Q: The starting design is a nanobody against a bacterial YCII-related domain-containing protein. How does it sit?

Target sequence: MPTYFAVRRVRGPAWIATAPMRDQALWAEHAAFMNTLAAEGFVLLGGPLGTGEEVLLVIDAASEDIIRARLAADPWTDTRLLVIKSVQPWTVLLEGRAGPQDPHK

Starting nanobody, numbered sequentially along its chain: EVQLVESGGGLVKPGGSLRLSCAASGFTLGNSVLFWFRQAPGKEREFVSAILRDGRRFYADSVKGRFTISRDNAKNSLYLQMNSLRAEDTAVYYCVTPLSLDDKDDAYWGQGTLVTVSS

In silico complex, binder last:
Amino acid sequence: MPTYFAVRRVRGPAWIATAPMRDQALWAEHAAFMNTLAAEGFVLLGGPLGTGEEVLLVIDAASEDIIRARLAADPWTDTRLLVIKSVQPWTVLLEGRAGPQDPHK
Amino acid sequence: EVQLVESGGGLVKPGGSLRLSCAASGFTLGNSVLFWFRQAPGKEREFVSAILRDGRRFYADSVKGRFTISRDNAKNSLYLQMNSLRAEDTAVYYCVTPLSLDDKDDAYWGQGTLVTVSS
């Protein structure tokens, strides 16, 4: 069973509450950084939850320490525009989307 | 006590220049993350510039090419050089550090310094 991490981030103290995400400081730099992590397969899925005050990342990594070290390079981490709320291992028991073909089928 | 004190604001004609200073006390700037924000009357606070822990510098599109952020660790101070000033640059300018200090998870804002660009 694959194990990923569910990482939740929330608005930090540098966030301007009345401005949308793309008008926050360093949006373009943050987006480019996150797109790099997605292209590497480090972030498998990411996006805002509910009303958008919290974001969820599904991350493929060996440990919480690796995740925190990689996310420390995000311009939005150093600036505290987003703050990590939790990093939790997540064991996937059910996968409804088609993935890579299992060679044993 | 952590404090950020801005200075160098004033009245200047369009096309002029000002240099804003932000003196830090109660902590060492070092490689801290630092922002300049501004707020014009009746408007929201607006990002102006940032310097990150690794020294990378960022600017809002509206000020790129005209404003320069810098840090002088010997003087424990942050600066904003503002050139080619325009009426729309009129605002109170704030120095901000979002770093958690003494286990507080908070952003520290200066009191602000007023810049008025007017004929």

A: Every structure and binding verdict here comes from computation, not experiment. Binder Val33, Phe35, Leu52 and Arg53 gather around the target's helical Asp78 and Thr79. From the framework, Phe37, Phe47 and Phe58 cover target Ile16, Ala25, Leu26 and Glu29, while Glu44 hydrogen-bonds to target Thr18. In CDR3, Pro98 rests on target Thr79 and Arg80, Asp105 forms a salt bridge with that arginine, and Ala107 lies against target Pro13.

Q: What does the first step, Ser100Tyr/Asp106Tyr in CDR3, do?

A: It is predicted to be neutral, so the parent sequence, meaning the best design so far, stays. Like the residues they replace, the tyrosines only graze target Arg80 and Pro13, respectively. Binder Pro98 loses its backbone hydrogen bond to target Arg80.

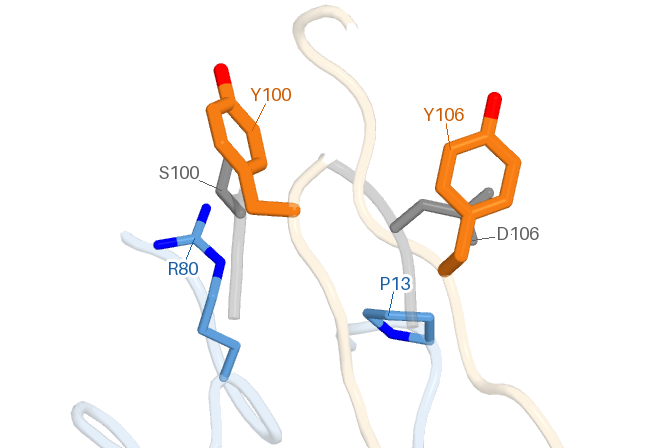
Ser100Tyr/Asp106Tyr beside target Pro13 and Arg80, with old side chains gray, new ones orange and target residues blue. Only one of the repeated predictions is pictured each time, with dashes for its possible hydrogen bonds; only those that persist from model to model count as bonds in the text.

Q: And Ser100Tyr alone?

A: It underperforms in silico. Serine skims target Arg80, but the variant cannot be placed reliably, so contacts offer no explanation. Comparison with the pair suggests that Asp106Tyr offsets a cost.

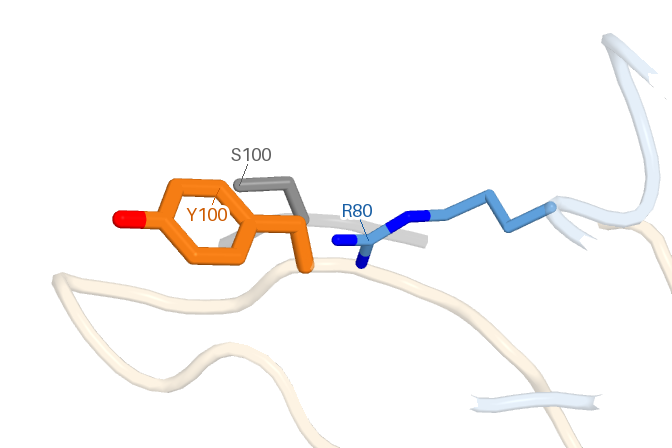
Ser100Tyr beside target Arg80.

Q: What about Phe35Asn in CDR1?

A: This mutation is predicted to be deleterious. The phenylalanine lies against target Ala14 and Thr79, and a small polar amide probably cannot replace that nonpolar surface, though the variant has no dependable pose.

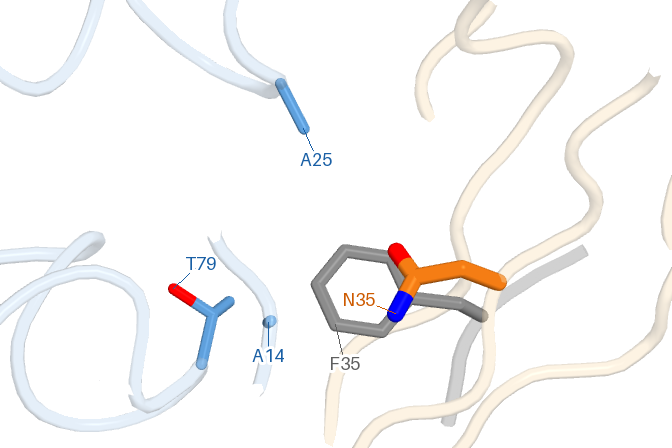
Phe35Asn with target Ala14, Ala25 and Thr79.

Q: How does Leu99Ile/Asp106Thr in CDR3 fare?

A: The pair is predicted to be harmless, but is not carried forward. Binder Leu99 and Asp106 only brush target Arg80 and Pro13, so there may be little to lose. Where their replacements sit is uncertain.

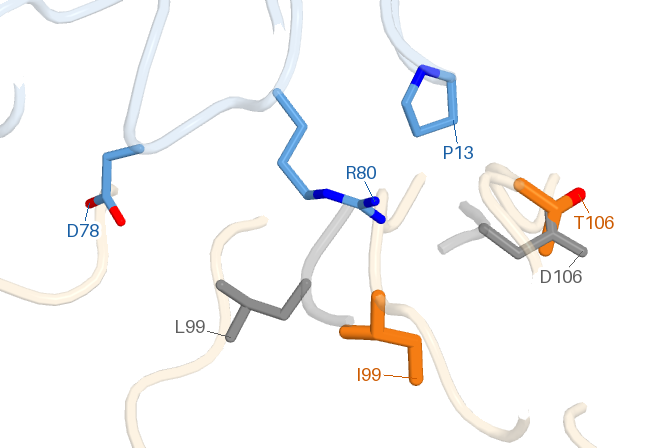
Leu99Ile/Asp106Thr near target Pro13, Asp78 and Arg80.

Q: And Pro98Val, in the same loop?

A: It outperforms in silico and becomes the parent sequence. Valine stays against target Arg80, without proline's backbone hydrogen bond to it or contact with target Thr79. Meanwhile, binder Arg53 gains a hydrogen bond to the backbone of target Asp78. Removing proline's rigid ring may let the loops settle differently.

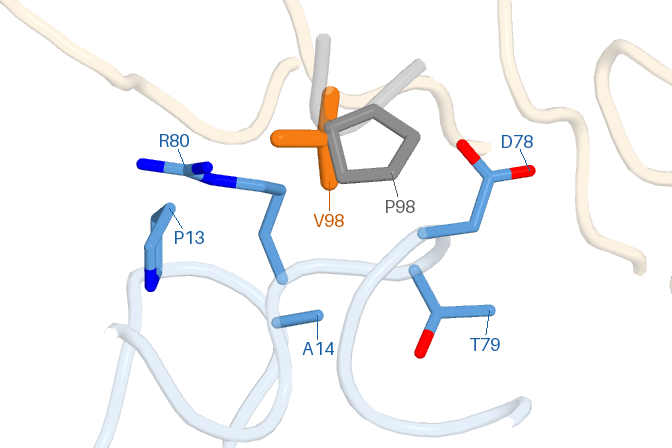
Pro98Val with target Pro13, Thr79 and Arg80 among its neighbors.

Q: What happens with Arg53His in CDR2?

A: The variant is predicted to bind better, and the mutation is kept. Histidine gives up arginine's salt bridge, packing and other side-chain bonding with target Asp78, retaining a backbone hydrogen bond. Binder Asp54 gains its own backbone bond to that aspartate, despite their like charges. Binder Leu52 gains contact with target Thr79, while binder Val33 leaves target Asp78. The shorter side chain may favor a close backbone approach.

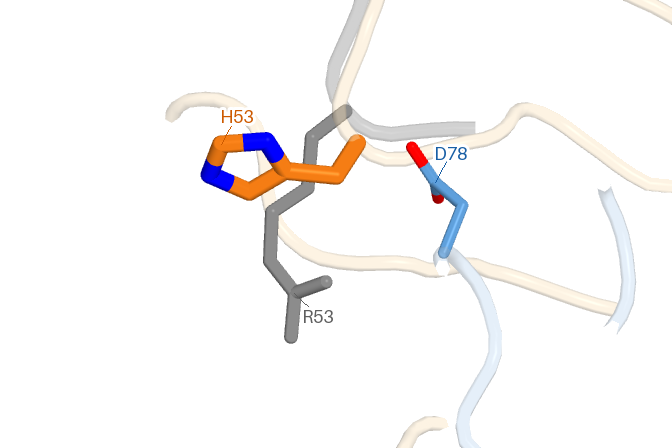
Arg53His beside target Asp78.

Q: Does Asp106Ser in CDR3 change anything?

A: It makes the design less likely to bind, by the model. Either residue just grazes target Pro13, so the contacts leave the drop unexplained.

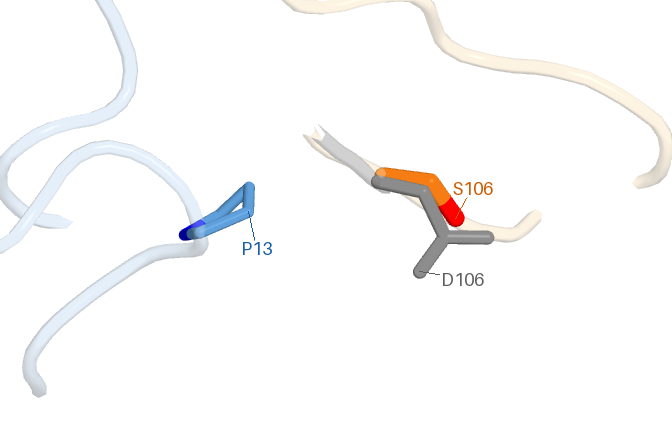
Asp106Ser beside target Pro13.

Q: What does Phe35Leu do in CDR1?

A: It is predicted to be very harmful. No reliable pose shows what replaces the ring's contacts with target Ala14 and Thr79. Since leucine and asparagine both fall short, the site probably needs aromatic size and shape beyond simple hydrophobicity.

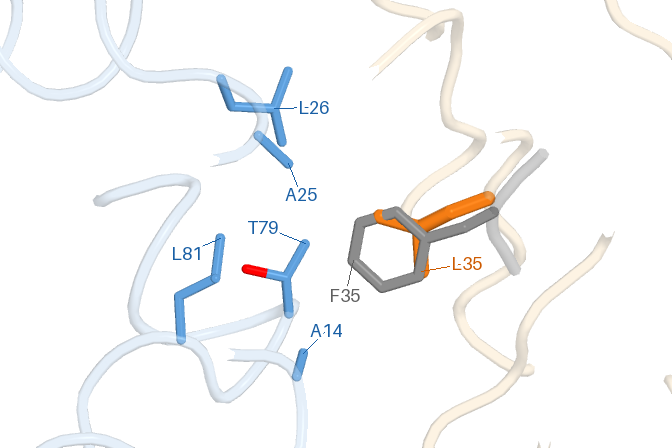
Phe35Leu amid target Ala14, Ala25, Leu26, Thr79 and Leu81.

Q: And nearby Val33Ile?

A: That variant is predicted to bind far worse. Valine sits against target Thr79, and an extra carbon may crowd the spot, although isoleucine's placement is unresolved.

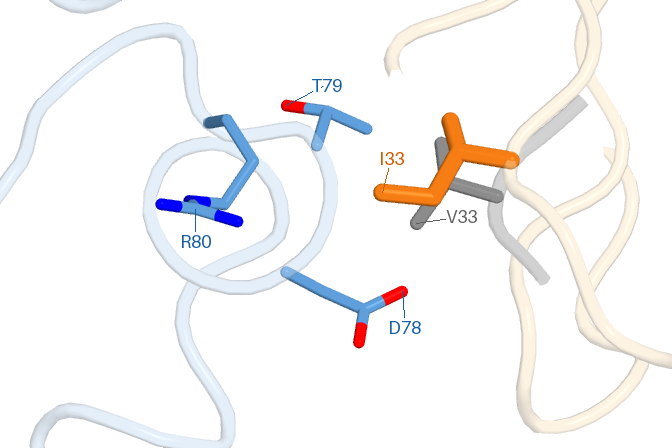
Val33Ile near target Asp78, Thr79 and Arg80.

Q: How about Asp106Tyr on its own?

A: It is predicted to be beneficial and joins Val98 and His53 in the parent sequence. Tyrosine, like aspartate, hardly reaches target Pro13, and binder Val98 loses its packing against target Arg80. These contacts don't account for the gain, though it agrees with the first two steps.

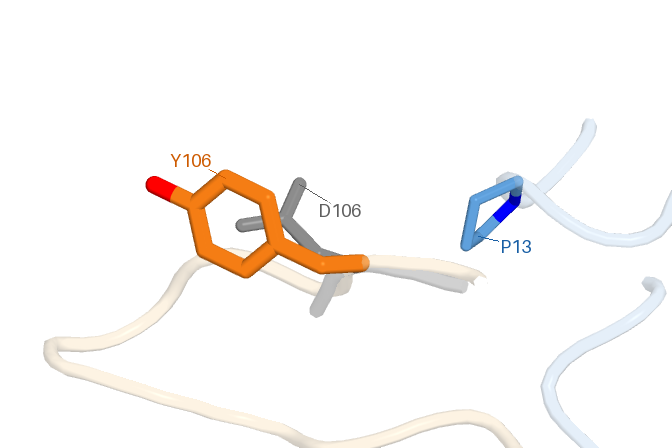
Asp106Tyr beside target Pro13.

Q: What comes of Arg57Ile/Ser100Tyr, spanning CDR2 and CDR3?

A: Together they outperform the parent sequence in silico, and both are carried forward. Binder position 57 has no stable target contact before or after, and position 100 still skims target Arg80. Binder Glu44 gains packing on target Ile16, binder Phe35 leaves target Ala14, and binder His53 loses side-chain hydrogen bonding that it makes to target Asp78 in the parent sequence. Neither mutation can take the credit alone, especially as Ser100Tyr underperforms in the starting design.

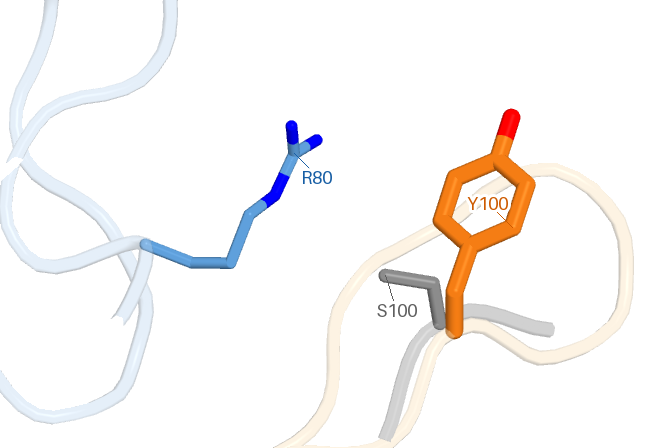
Ser100Tyr next to target Arg80.

Q: What if the next step is Tyr106Lys?

A: The prediction is that it is harmful. Lysine stays as marginal to target Pro13 as tyrosine, but binder Glu44 loses its packing against target Ile16. With serine also unfavorable here, tyrosine's advantage probably goes beyond removing a negative charge.

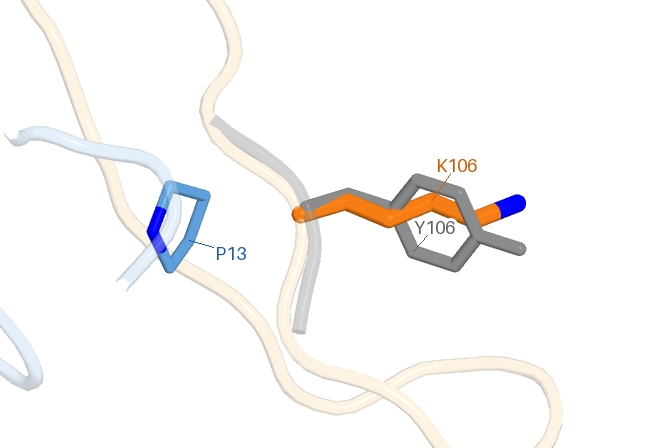
Tyr106Lys beside target Pro13.

Q: And His53Arg/Ile57Thr in CDR2?

A: By the model, this design is far less likely to bind. Arginine trades histidine's backbone hydrogen bond for a salt bridge with target Asp78 and a bond to that residue's backbone. Binder position 57 still makes no lasting contact. Binder Phe37, Glu44 and Leu52 lose packing on target Ala25, Ile16 and Pro75, respectively, while binder Phe35 and Val98 pick up target Ala14 and Pro13. The nanobody may be shifting unfavorably, but neither mutation is isolated.

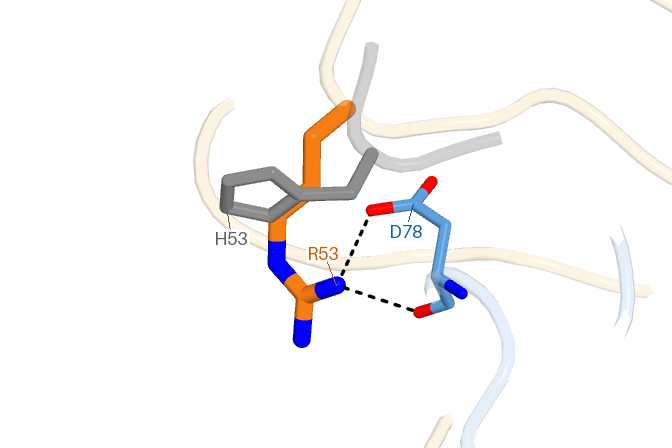
His53Arg beside target Asp78.

Q: How does Val33Pro in CDR1 compare?

A: It is predicted to be neutral, and valine stays. Proline keeps the contact with target Thr79, while binder Ala50 and Leu52 gain contact with target Leu26. Set beside isoleucine, this suggests that compactness matters here.

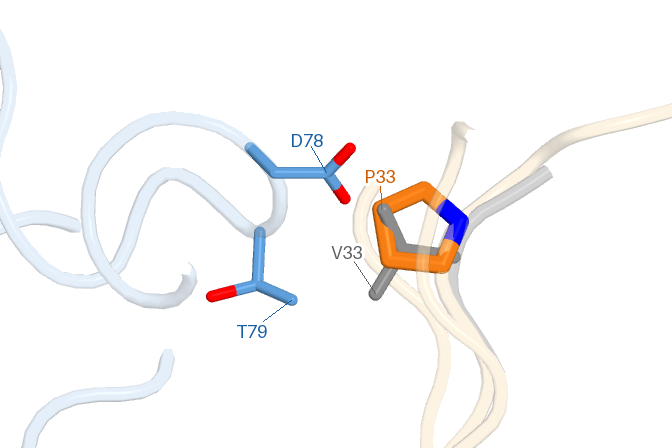
Val33Pro near target Asp78 and Thr79.

Q: What about Ala107Tyr in CDR3?

A: It underperforms heavily in silico. Alanine's methyl group lies against target Pro13, where a large ring plausibly has no room, but there is no trustworthy pose to confirm that.

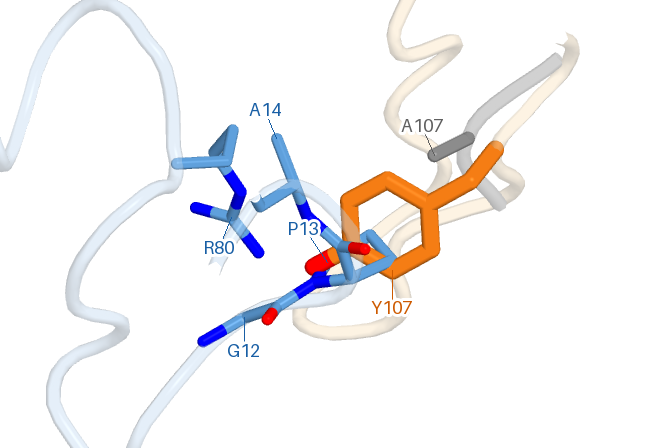
Ala107Tyr laid onto the parent sequence's pose, near target Gly12, Pro13, Ala14 and Arg80.

Q: And His53Arg/Tyr106Ser, across CDR2 and CDR3?

A: The combination is predicted to be strongly deleterious. Arginine keeps the backbone hydrogen bond to target Asp78 and adds packing and side-chain bonding, while serine, like tyrosine, merely brushes target Pro13. Binder Phe35 regains target Ala14, but binder Asp54 loses its backbone bond to target Asp78, and binder Phe37 and Glu44 come off target Ala25 and Ile16. Earlier single mutations disfavor both incoming residues, so both may contribute.

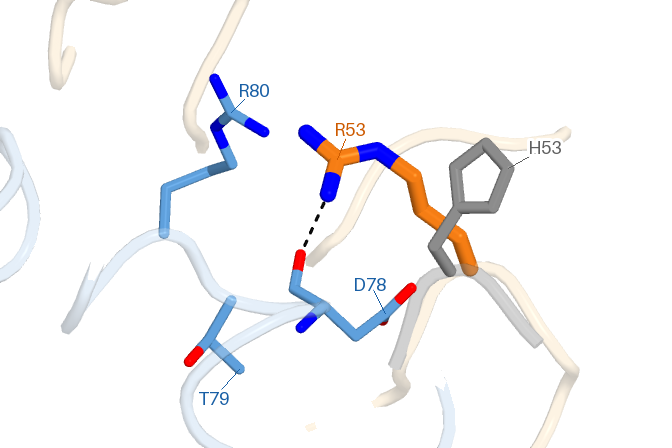
His53Arg with target Asp78, Thr79 and Arg80.

Q: Which design comes out best overall?

A: The one carrying Arg53His/Arg57Ile/Pro98Val/Ser100Tyr/Asp106Tyr, which is predicted to bind far better than the start and has a confidently modelled interface.

Its sequence: EVQLVESGGGLVKPGGSLRLSCAASGFTLGNSVLFWFRQAPGKEREFVSAILHDGRIFYADSVKGRFTISRDNAKNSLYLQMNSLRAEDTAVYYCVTVLYLDDKDYAYWGQGTLVTVSS

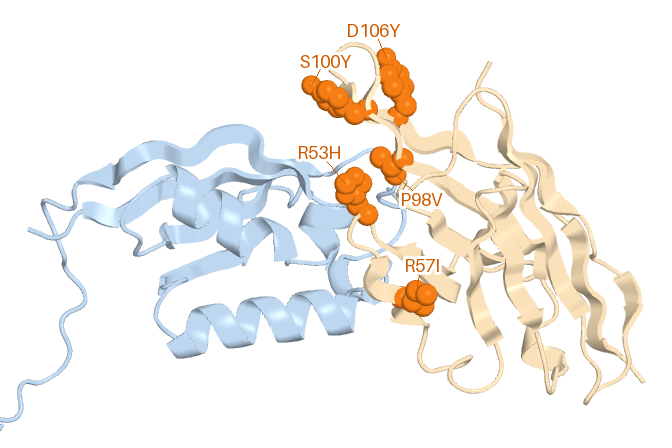
The whole final complex, with the target pale blue, the binder pale orange and side chains that differ from the start as orange spheres.

Q: So what does this target want from a binder?

A: Against target Thr79, the predictions favor phenylalanine at binder position 35 and compact valine or proline at 33. At target Asp78, they favor backbone hydrogen bonds from binder His53 and Asp54, with Leu52 packed alongside. Binder Val98 and the acidic Asp105 meet target Arg80, and the binder's small Ala107 fits against target Pro13. Framework aromatics Phe37, Phe47, Phe58 and Trp109 cover target Ile16, Ala25 and Leu26, though no step varies them.

At the binder's periphery, the model prefers Tyr106, and Ile57 with Tyr100 as a pair, for reasons the contacts leave open. It disfavors replacing binder Phe35 with leucine or asparagine, enlarging 33 or 107, putting serine or lysine at 106, and restoring Arg53, even though arginine can offer a salt bridge.